The target was a DUF4164 domain-containing protein from Alphaproteobacteria.

Target sequence: MSLSPHDFNLRNHCRSLRTEMAGVRSDLSRLETERSDLRQEWERITSERHDGATGDRLEAIKAEQGRLRGRINVSETLIRQANERLKALTNDWDISGCNRA

Starting nanobody, numbered sequentially: QVKLEESGGGLVQAGGSLRLSCAASERTLSGYLVAWFRQAPGAEREFVAVISWSSGFSYYADSVKGRFTISRDNAKVTVYLQMNNLKREDTAVYFCAVGRSGPAGLFPEDPDYWGQGTQVTVSS

A model of the two together, with the target as the first chain:
Amino acid sequence: MSLSPHDFNLRNHCRSLRTEMAGVRSDLSRLETERSDLRQEWERITSERHDGATGDRLEAIKAEQGRLRGRINVSETLIRQANERLKALTNDWDISGCNRA
Amino acid sequence: QVKLEESGGGLVQAGGSLRLSCAASERTLSGYLVAWFRQAPGAEREFVAVISWSSGFSYYADSVKGRFTISRDNAKVTVYLQMNNLKREDTAVYFCAVGRSGPAGLFPEDPDYWGQGTQVTVSS
């Protein structure tokens, strides 16, 4: 049995979309876990600061808070981009008719 | 242990382009994220872009999105950073890094997973 060029190309397109969507979902899951872990560490070190850290330890805590805020901000940006990509892939999936392919 | 070799840095005029390469010693980077970071003199290291080896999808810092493109060549086990419309604030040492699955995957801390860096200088 031979598929028409259109049907063959559609099957390949849908397979490619399925693969990328799975990868982006996996990336998103990893990013959300990382953000959660970073937020927990932020809470822990912030609590130590409020518990009266002074001197060199306080300066180390401030530096670590700066790094954590930066990493949290990057994780938020990457999560937003992953969600935007997933929306675009889902729209392509629907427009292409991959549910019926 | 992954060995990384960056190349492609140099001096370029504002508005110009450069392409950085990061070649890995391994046969594959399956399961890794490969990222570019940069560090200007007196500044902290800053995330630039990352590509997921498995999905092929790319993620960018907002400051470079639309100007920089990260890509990969599976056969050469190489990651590229195409930098267009370069600005003076893009001047930095650019580092290639690999990350594993889990919380450290996007922001590797171990220097054994970093390249040596390549200087990019954007002049006006």

All structures and binding effects here were predicted by evaluating modelled interfaces, not measured.

The first mutant, Phe57Tyr with Ser101Pro and Phe107Gly, was predicted to be very detrimental to binding. In the starting nanobody, Phe57 in CDR2 lay against target Val24 and Arg85, while in CDR3 Ser101 grazed target Arg30 and Phe107 rested on Arg71. The mutant had no reliable pose. Removing the ring at 107 or stiffening the loop with proline could have been responsible.

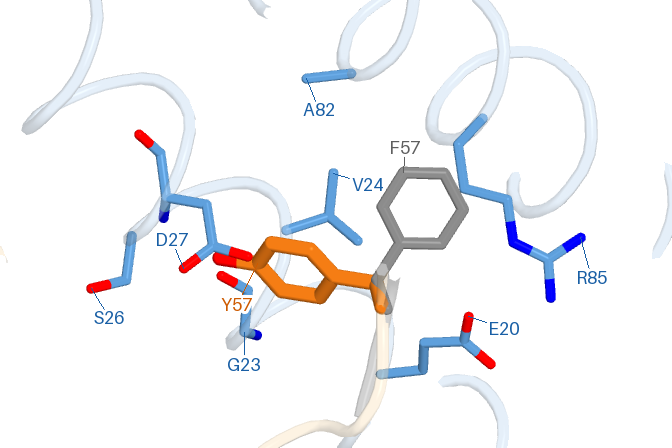
Phe57Tyr overlaid on the earlier pose near target Val24 and Arg85, with the old side chain gray, the new one orange and target residues blue. These views use one predicted model apiece and draw its polar contacts as dashes; the discussion ignores those that don't recur across predictions.

Our calculations indicated that Pro103Gly with Pro108Phe, both in CDR3, favored complex formation. Pro108 had made no steady contact, whereas Phe108 packed against target Glu34 and Leu38 and hydrogen-bonded to Arg71 through its backbone. Gly103 made no lasting contact, but removing the prolines may have let the loop settle: Ser101 now packed on target Arg30 and Phe107 on Leu78. Although Ser52 lost its hydrogen bond to target Asp27, this became the best design so far.

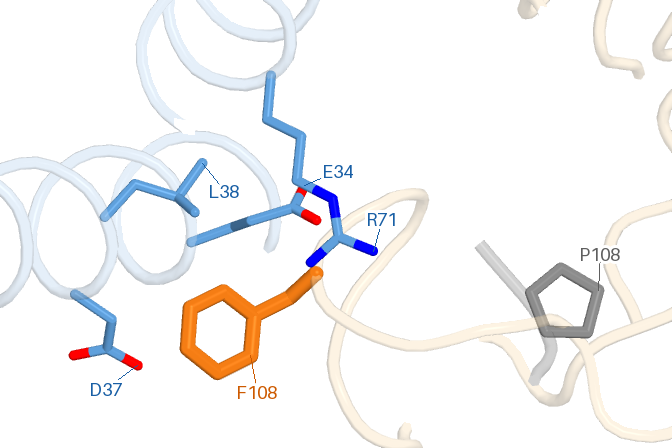
Pro108Phe near target Glu34, Leu38 and Arg71, with the old binder overlaid on the new pose.

Tyr59Ile with Gly105Thr was expected to weaken the complex greatly. Tyr59 in CDR2 had spread across target Asp27, Leu78, Gln81 and Ala82, while Gly105 in CDR3 only brushed Glu34. No convincing pose emerged, perhaps because isoleucine could not cover that helical surface as a flat ring did.

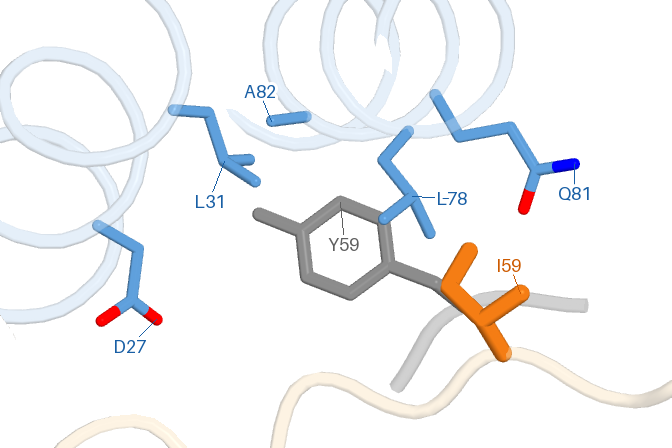
Tyr59Ile near target Asp27, Leu78, Gln81 and Ala82.

With Tyr59Asn and Leu106Tyr, predicted engagement faded sharply. Asparagine offered little nonpolar surface for target Leu78, and the bulkier tyrosine may have disturbed CDR3, where Leu106's backbone had hydrogen-bonded to target Glu34. Without a dependable pose, both explanations remained guesses.

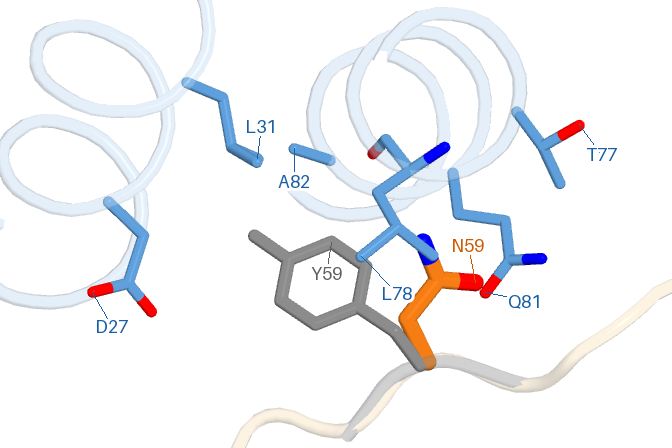
Tyr59Asn overlaid on the earlier pose near target Asp27 and Leu78.

Ser55Asn with Tyr59Trp was likely far worse for binding than the best design so far. Ser55 in CDR2 had only skimmed target Gly23 and Asp27. Tryptophan kept position 59 aromatic, yet the mutant could not be placed confidently, hinting that shape mattered too.

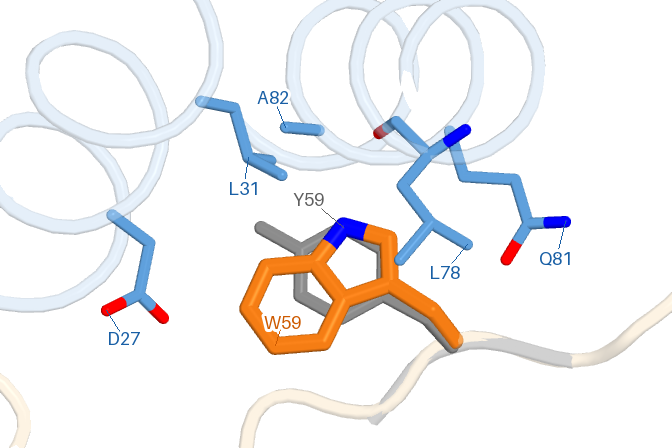
Tyr59Trp overlaid on the earlier pose near target Leu78 and Gln81.

The calculations indicated that Tyr59Thr with Phe108Arg strongly disfavored the complex. No trustworthy pose remained. Both changes removed rings that had packed on target leucines, Leu78 and Leu38 respectively, and the new arginine may also have been repelled by target Arg71.

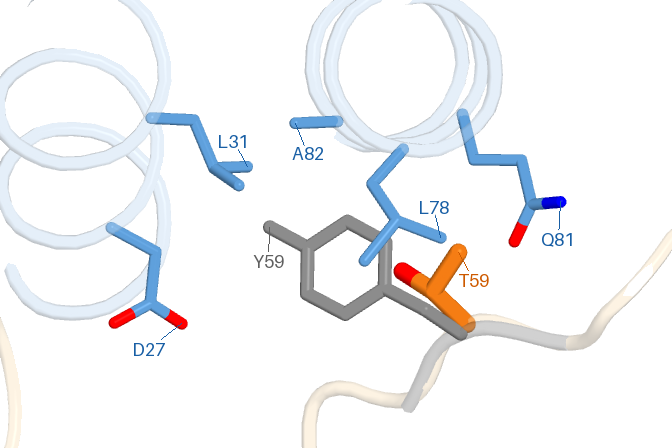
Tyr59Thr overlaid on the earlier pose near target Leu78 and Ala82.

Ser55Gly, Gly105Asn and Leu106Ser together were expected to weaken the complex severely. The old residues had made only glancing contacts, apart from Leu106's backbone bond to target Glu34, which serine could in principle also make. Contacts therefore did not explain why no clear pose survived; altered loop shape was one possibility.

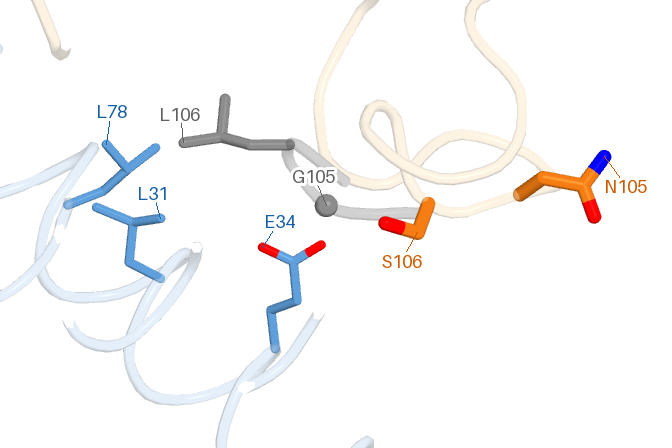
Leu106Ser and Gly105Asn overlaid on the earlier pose near target Leu31 and Glu34.

With Leu33Asp, Ser52Lys and Ser101Thr, predicted engagement intensified. Ser52 in CDR2 had hardly reached target Asp27, but the longer, positive Lys52 packed against it and formed a salt bridge, plausibly outweighing the like charge of nearby target Arg30. Position 33 in CDR1 had no steady contact before or after, and Thr101 gave up the packing on Arg30. Ser55 picked up target Glu20, while Phe57 lost Val24. All three changes were carried forward.

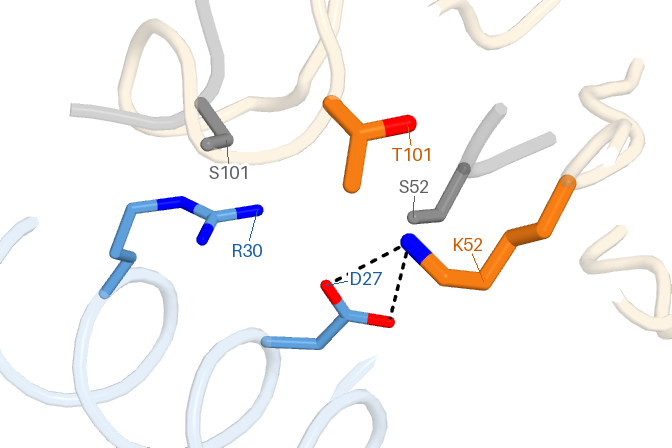
Ser52Lys and Ser101Thr near target Asp27 and Arg30.

Ser58Thr, Gly103Ser and Leu106Val were predicted to be detrimental to binding. Position 58 in CDR2 still only grazed the target around Gln81, position 103 still brushed Arg30, and neither residue at 106 made steady contact. Ser55 lost target Glu20, but Phe57 gained Glu20, Val24 and Leu89, so the contacts offered no clear explanation.

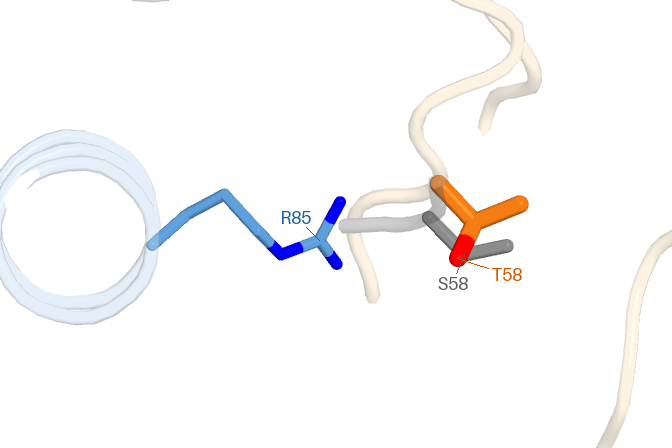
Ser58Thr near target Arg85.

Our calculations indicated that Gly102Asn with Phe107Val, in CDR3, disfavored complex formation. Phe107 had by now been packing on target Asp27, Leu31 and Leu78; valine, probably too short, held none of them. Asn102 lost glycine's light touch on target Arg30. A new salt bridge from binder Asp33 to Arg30 evidently did not compensate.

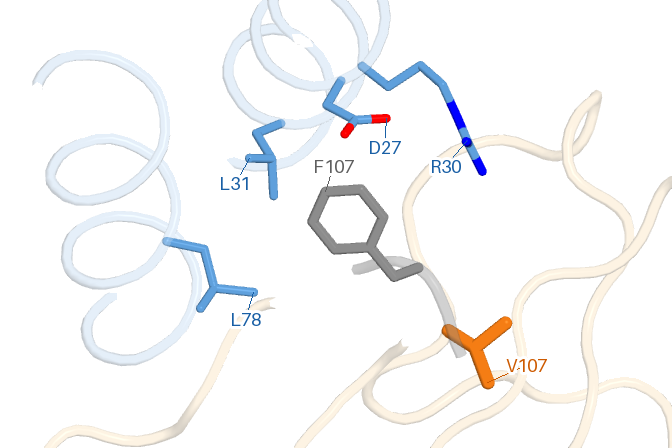
Phe107Val near target Asp27, Leu31 and Leu78.

Lys52Arg with Tyr59Phe was expected to weaken the complex greatly. Both old residues had engaged target Asp27, lysine by a salt bridge and tyrosine now by a hydrogen bond. Phenylalanine lacked the hydroxyl for that bond, and arginine put a bulkier positive group near target Arg30. Either could explain the absence of a reliable pose.

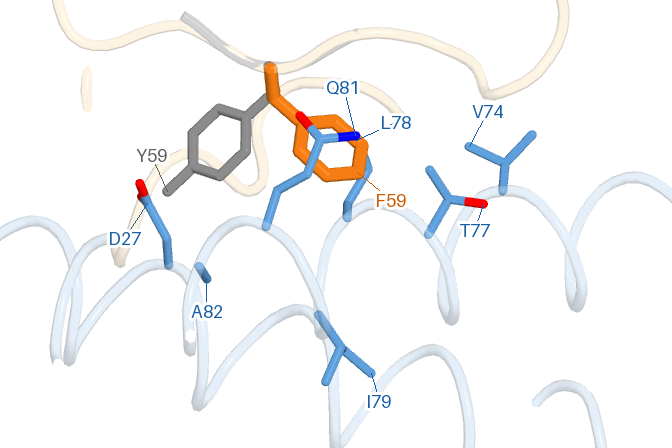
Tyr59Phe overlaid on the earlier pose near target Asp27 and Leu78.

With Lys52Arg and Leu106Ala, predicted engagement also fell steeply. No credible pose appeared even with Tyr59 intact. Since Leu106 had no steady contact to lose, suspicion fell on arginine fitting poorly between target Asp27 and Arg30, although leucine might have supported CDR3 internally.

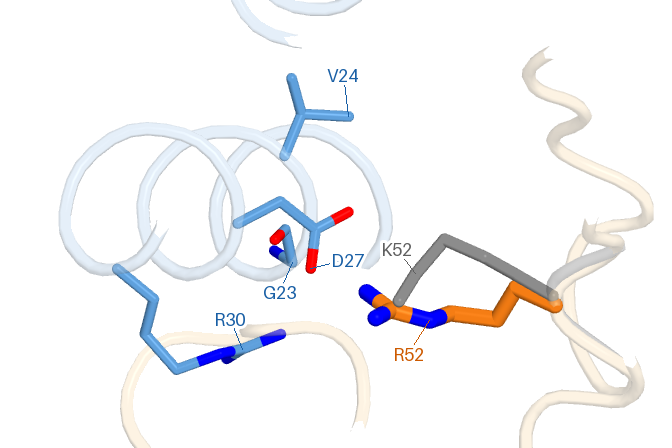
Lys52Arg overlaid on the earlier pose near target Asp27 and Arg30.

Phe57Leu with Leu106Val was likely detrimental to binding. Leu57 packed on target Val24 instead of Arg85, and Val106 gained contact with target Val74. An aromatic face suits an arginine side chain, so losing that pairing may have hurt, though Leu106Val had also appeared in an earlier unfavorable mutant.

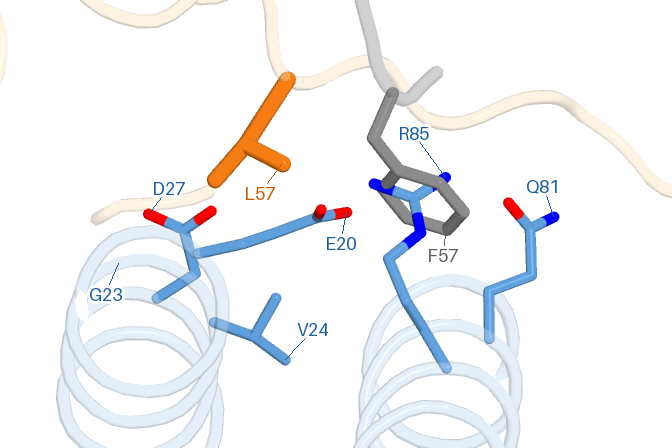
Phe57Leu near target Val24 and Arg85.

The calculations indicated that Phe57His, Tyr59His and Phe107Leu together strongly disfavored the complex. The old rings had covered target Arg85, Leu78, Leu31 and their neighbors. Smaller, more polar histidines probably replaced that packing poorly, but with no dependable pose, the leucine's effect could not be read.

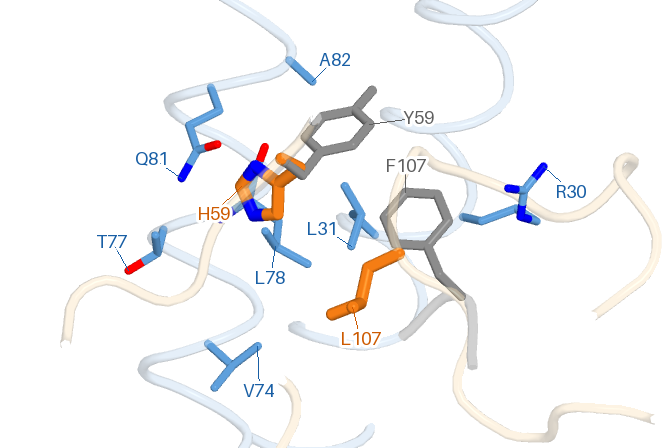
Tyr59His and Phe107Leu overlaid on the earlier pose near target Leu31 and Leu78.

Gly103Pro with Pro111Glu, both in CDR3, was expected to leave the complex about as strong. Position 103 brushed target Glu34 instead of Arg30, and position 111 stayed out of steady contact. The pose shifted, with Ser54 and Ser55 hydrogen-bonding to target Asp27 while Lys52 lost its salt bridge and framework Glu44 left target Arg67. These trades seemingly cancelled, and the changes were not kept.

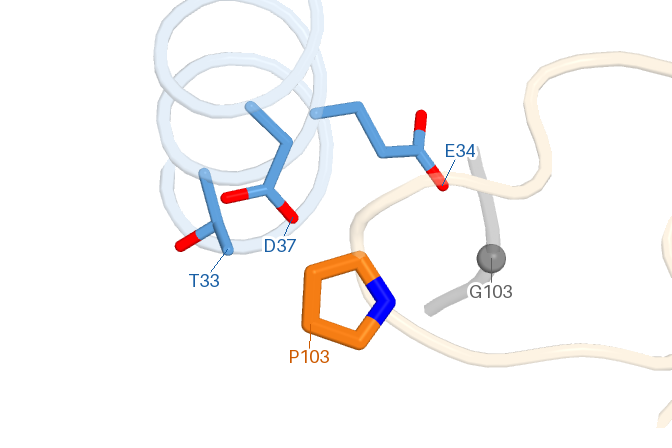
Gly103Pro near target Glu34, with the old binder overlaid on the new pose.

With Trp53Arg and Phe107Leu, predicted engagement grew. Position 53 in CDR2 made no steady contact either way. Where Phe107 had lain on target Asp27, Leu31 and Leu78, Leu107 packed on Glu34, Val74 and Ser75 and made a backbone hydrogen bond to Glu34. Leucine may have offered reach that valine lacked while letting the loop reseat. Lys52 lost its salt bridge, but Ser55 hydrogen-bonded to target Asp27 and packed on Gly23 and Val24. This became the best design so far.

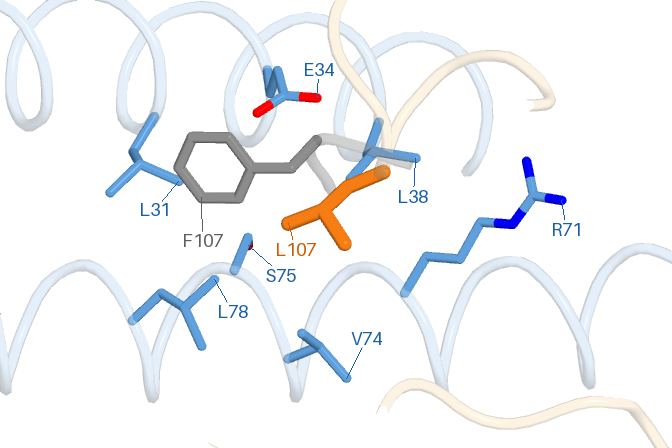
Phe107Leu near target Glu34, Val74 and Ser75, with the old binder overlaid on the new pose.

Tyr59Leu with Gly102Ser was predicted to be highly detrimental to binding. Leu59 still touched target Leu78 and Gln81 but lost Ala82 and all contact with Asp27, including the hydrogen bond. Ser102 no longer grazed target Arg30. Hydrophobic bulk alone seemed insufficient at 59, even with a new salt bridge between binder Glu44 and target Arg67.

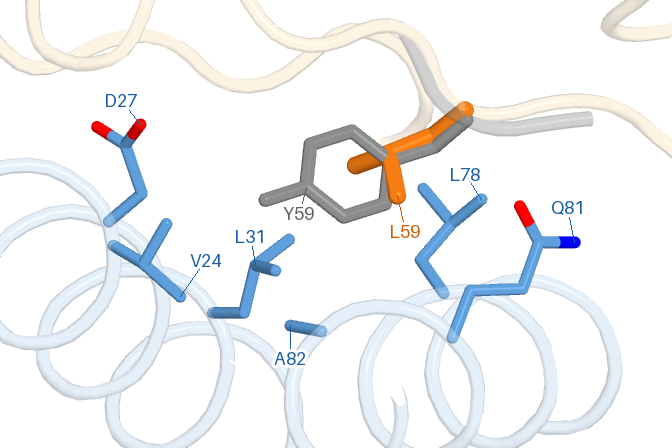
Tyr59Leu near target Asp27, Leu78, Gln81 and Ala82.

Our calculations indicated that Ser55Ala with Phe57Lys heavily disfavored complex formation. No reliable pose was found. Alanine lacked serine's hydroxyl for bonding to target Asp27, and lysine brought a positive charge to where a ring had rested on target Arg85, so both changes plausibly hurt.

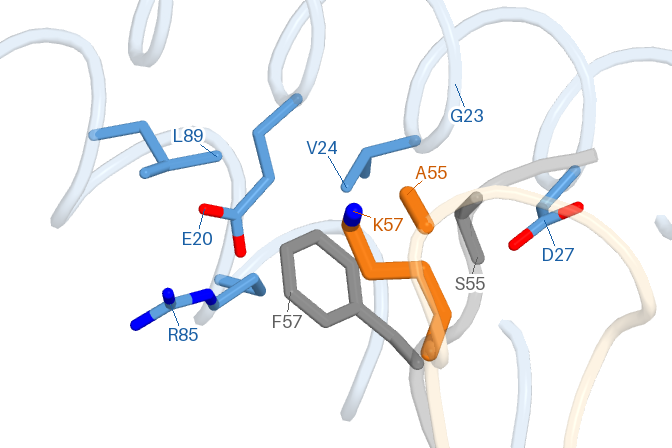
Phe57Lys and Ser55Ala overlaid on the earlier pose near target Asp27 and Arg85.

The best design overall carried Leu33Asp, Ser52Lys, Trp53Arg, Ser101Thr, Pro103Gly, Phe107Leu and Pro108Phe. It had a confidently modelled interface and was predicted to bind far better than the start.

Final sequence: QVKLEESGGGLVQAGGSLRLSCAASERTLSGYDVAWFRQAPGAEREFVAVIKRSSGFSYYADSVKGRFTISRDNAKVTVYLQMNNLKREDTAVYFCAVGRTGGAGLLFEDPDYWGQGTQVTVSS

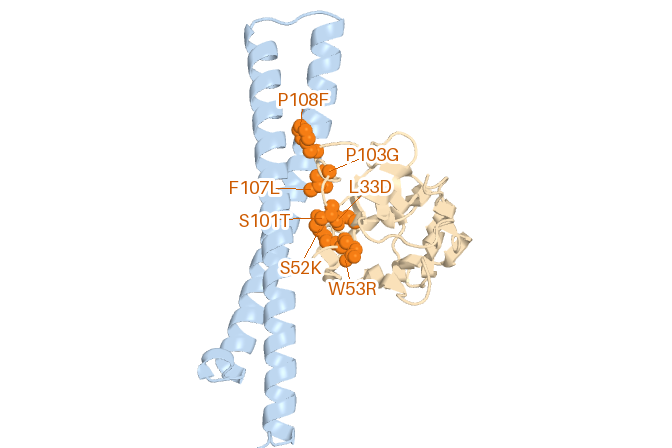
The final complex, with the target pale blue, the binder pale orange and side chains differing from the start as orange spheres.

For this target, the predictions favored keeping binder Tyr59, which both covered target Leu78, Gln81 and Ala82 and hydrogen-bonded to Asp27. Every mutant replacing it fared far worse, though each carried other changes too. Elsewhere in CDR2, they favored lysine at 52 and serine at 55 beside target Asp27, and phenylalanine at 57 against Arg85.

In CDR3, they favored leucine at 107 against target Val74 and phenylalanine at 108 against Leu38, with the backbone of 106 to 108 bonding to target Glu34 and Asp110 pairing with Arg71. The framework contributed Phe47 on target Val74 and Leu78, and Asp62 paired with Arg80. The predictions argued against arginine at 52, positive charges at 57 or 108, short side chains at 107 and replacing Leu106, with the caveat that none of these changes was tested alone.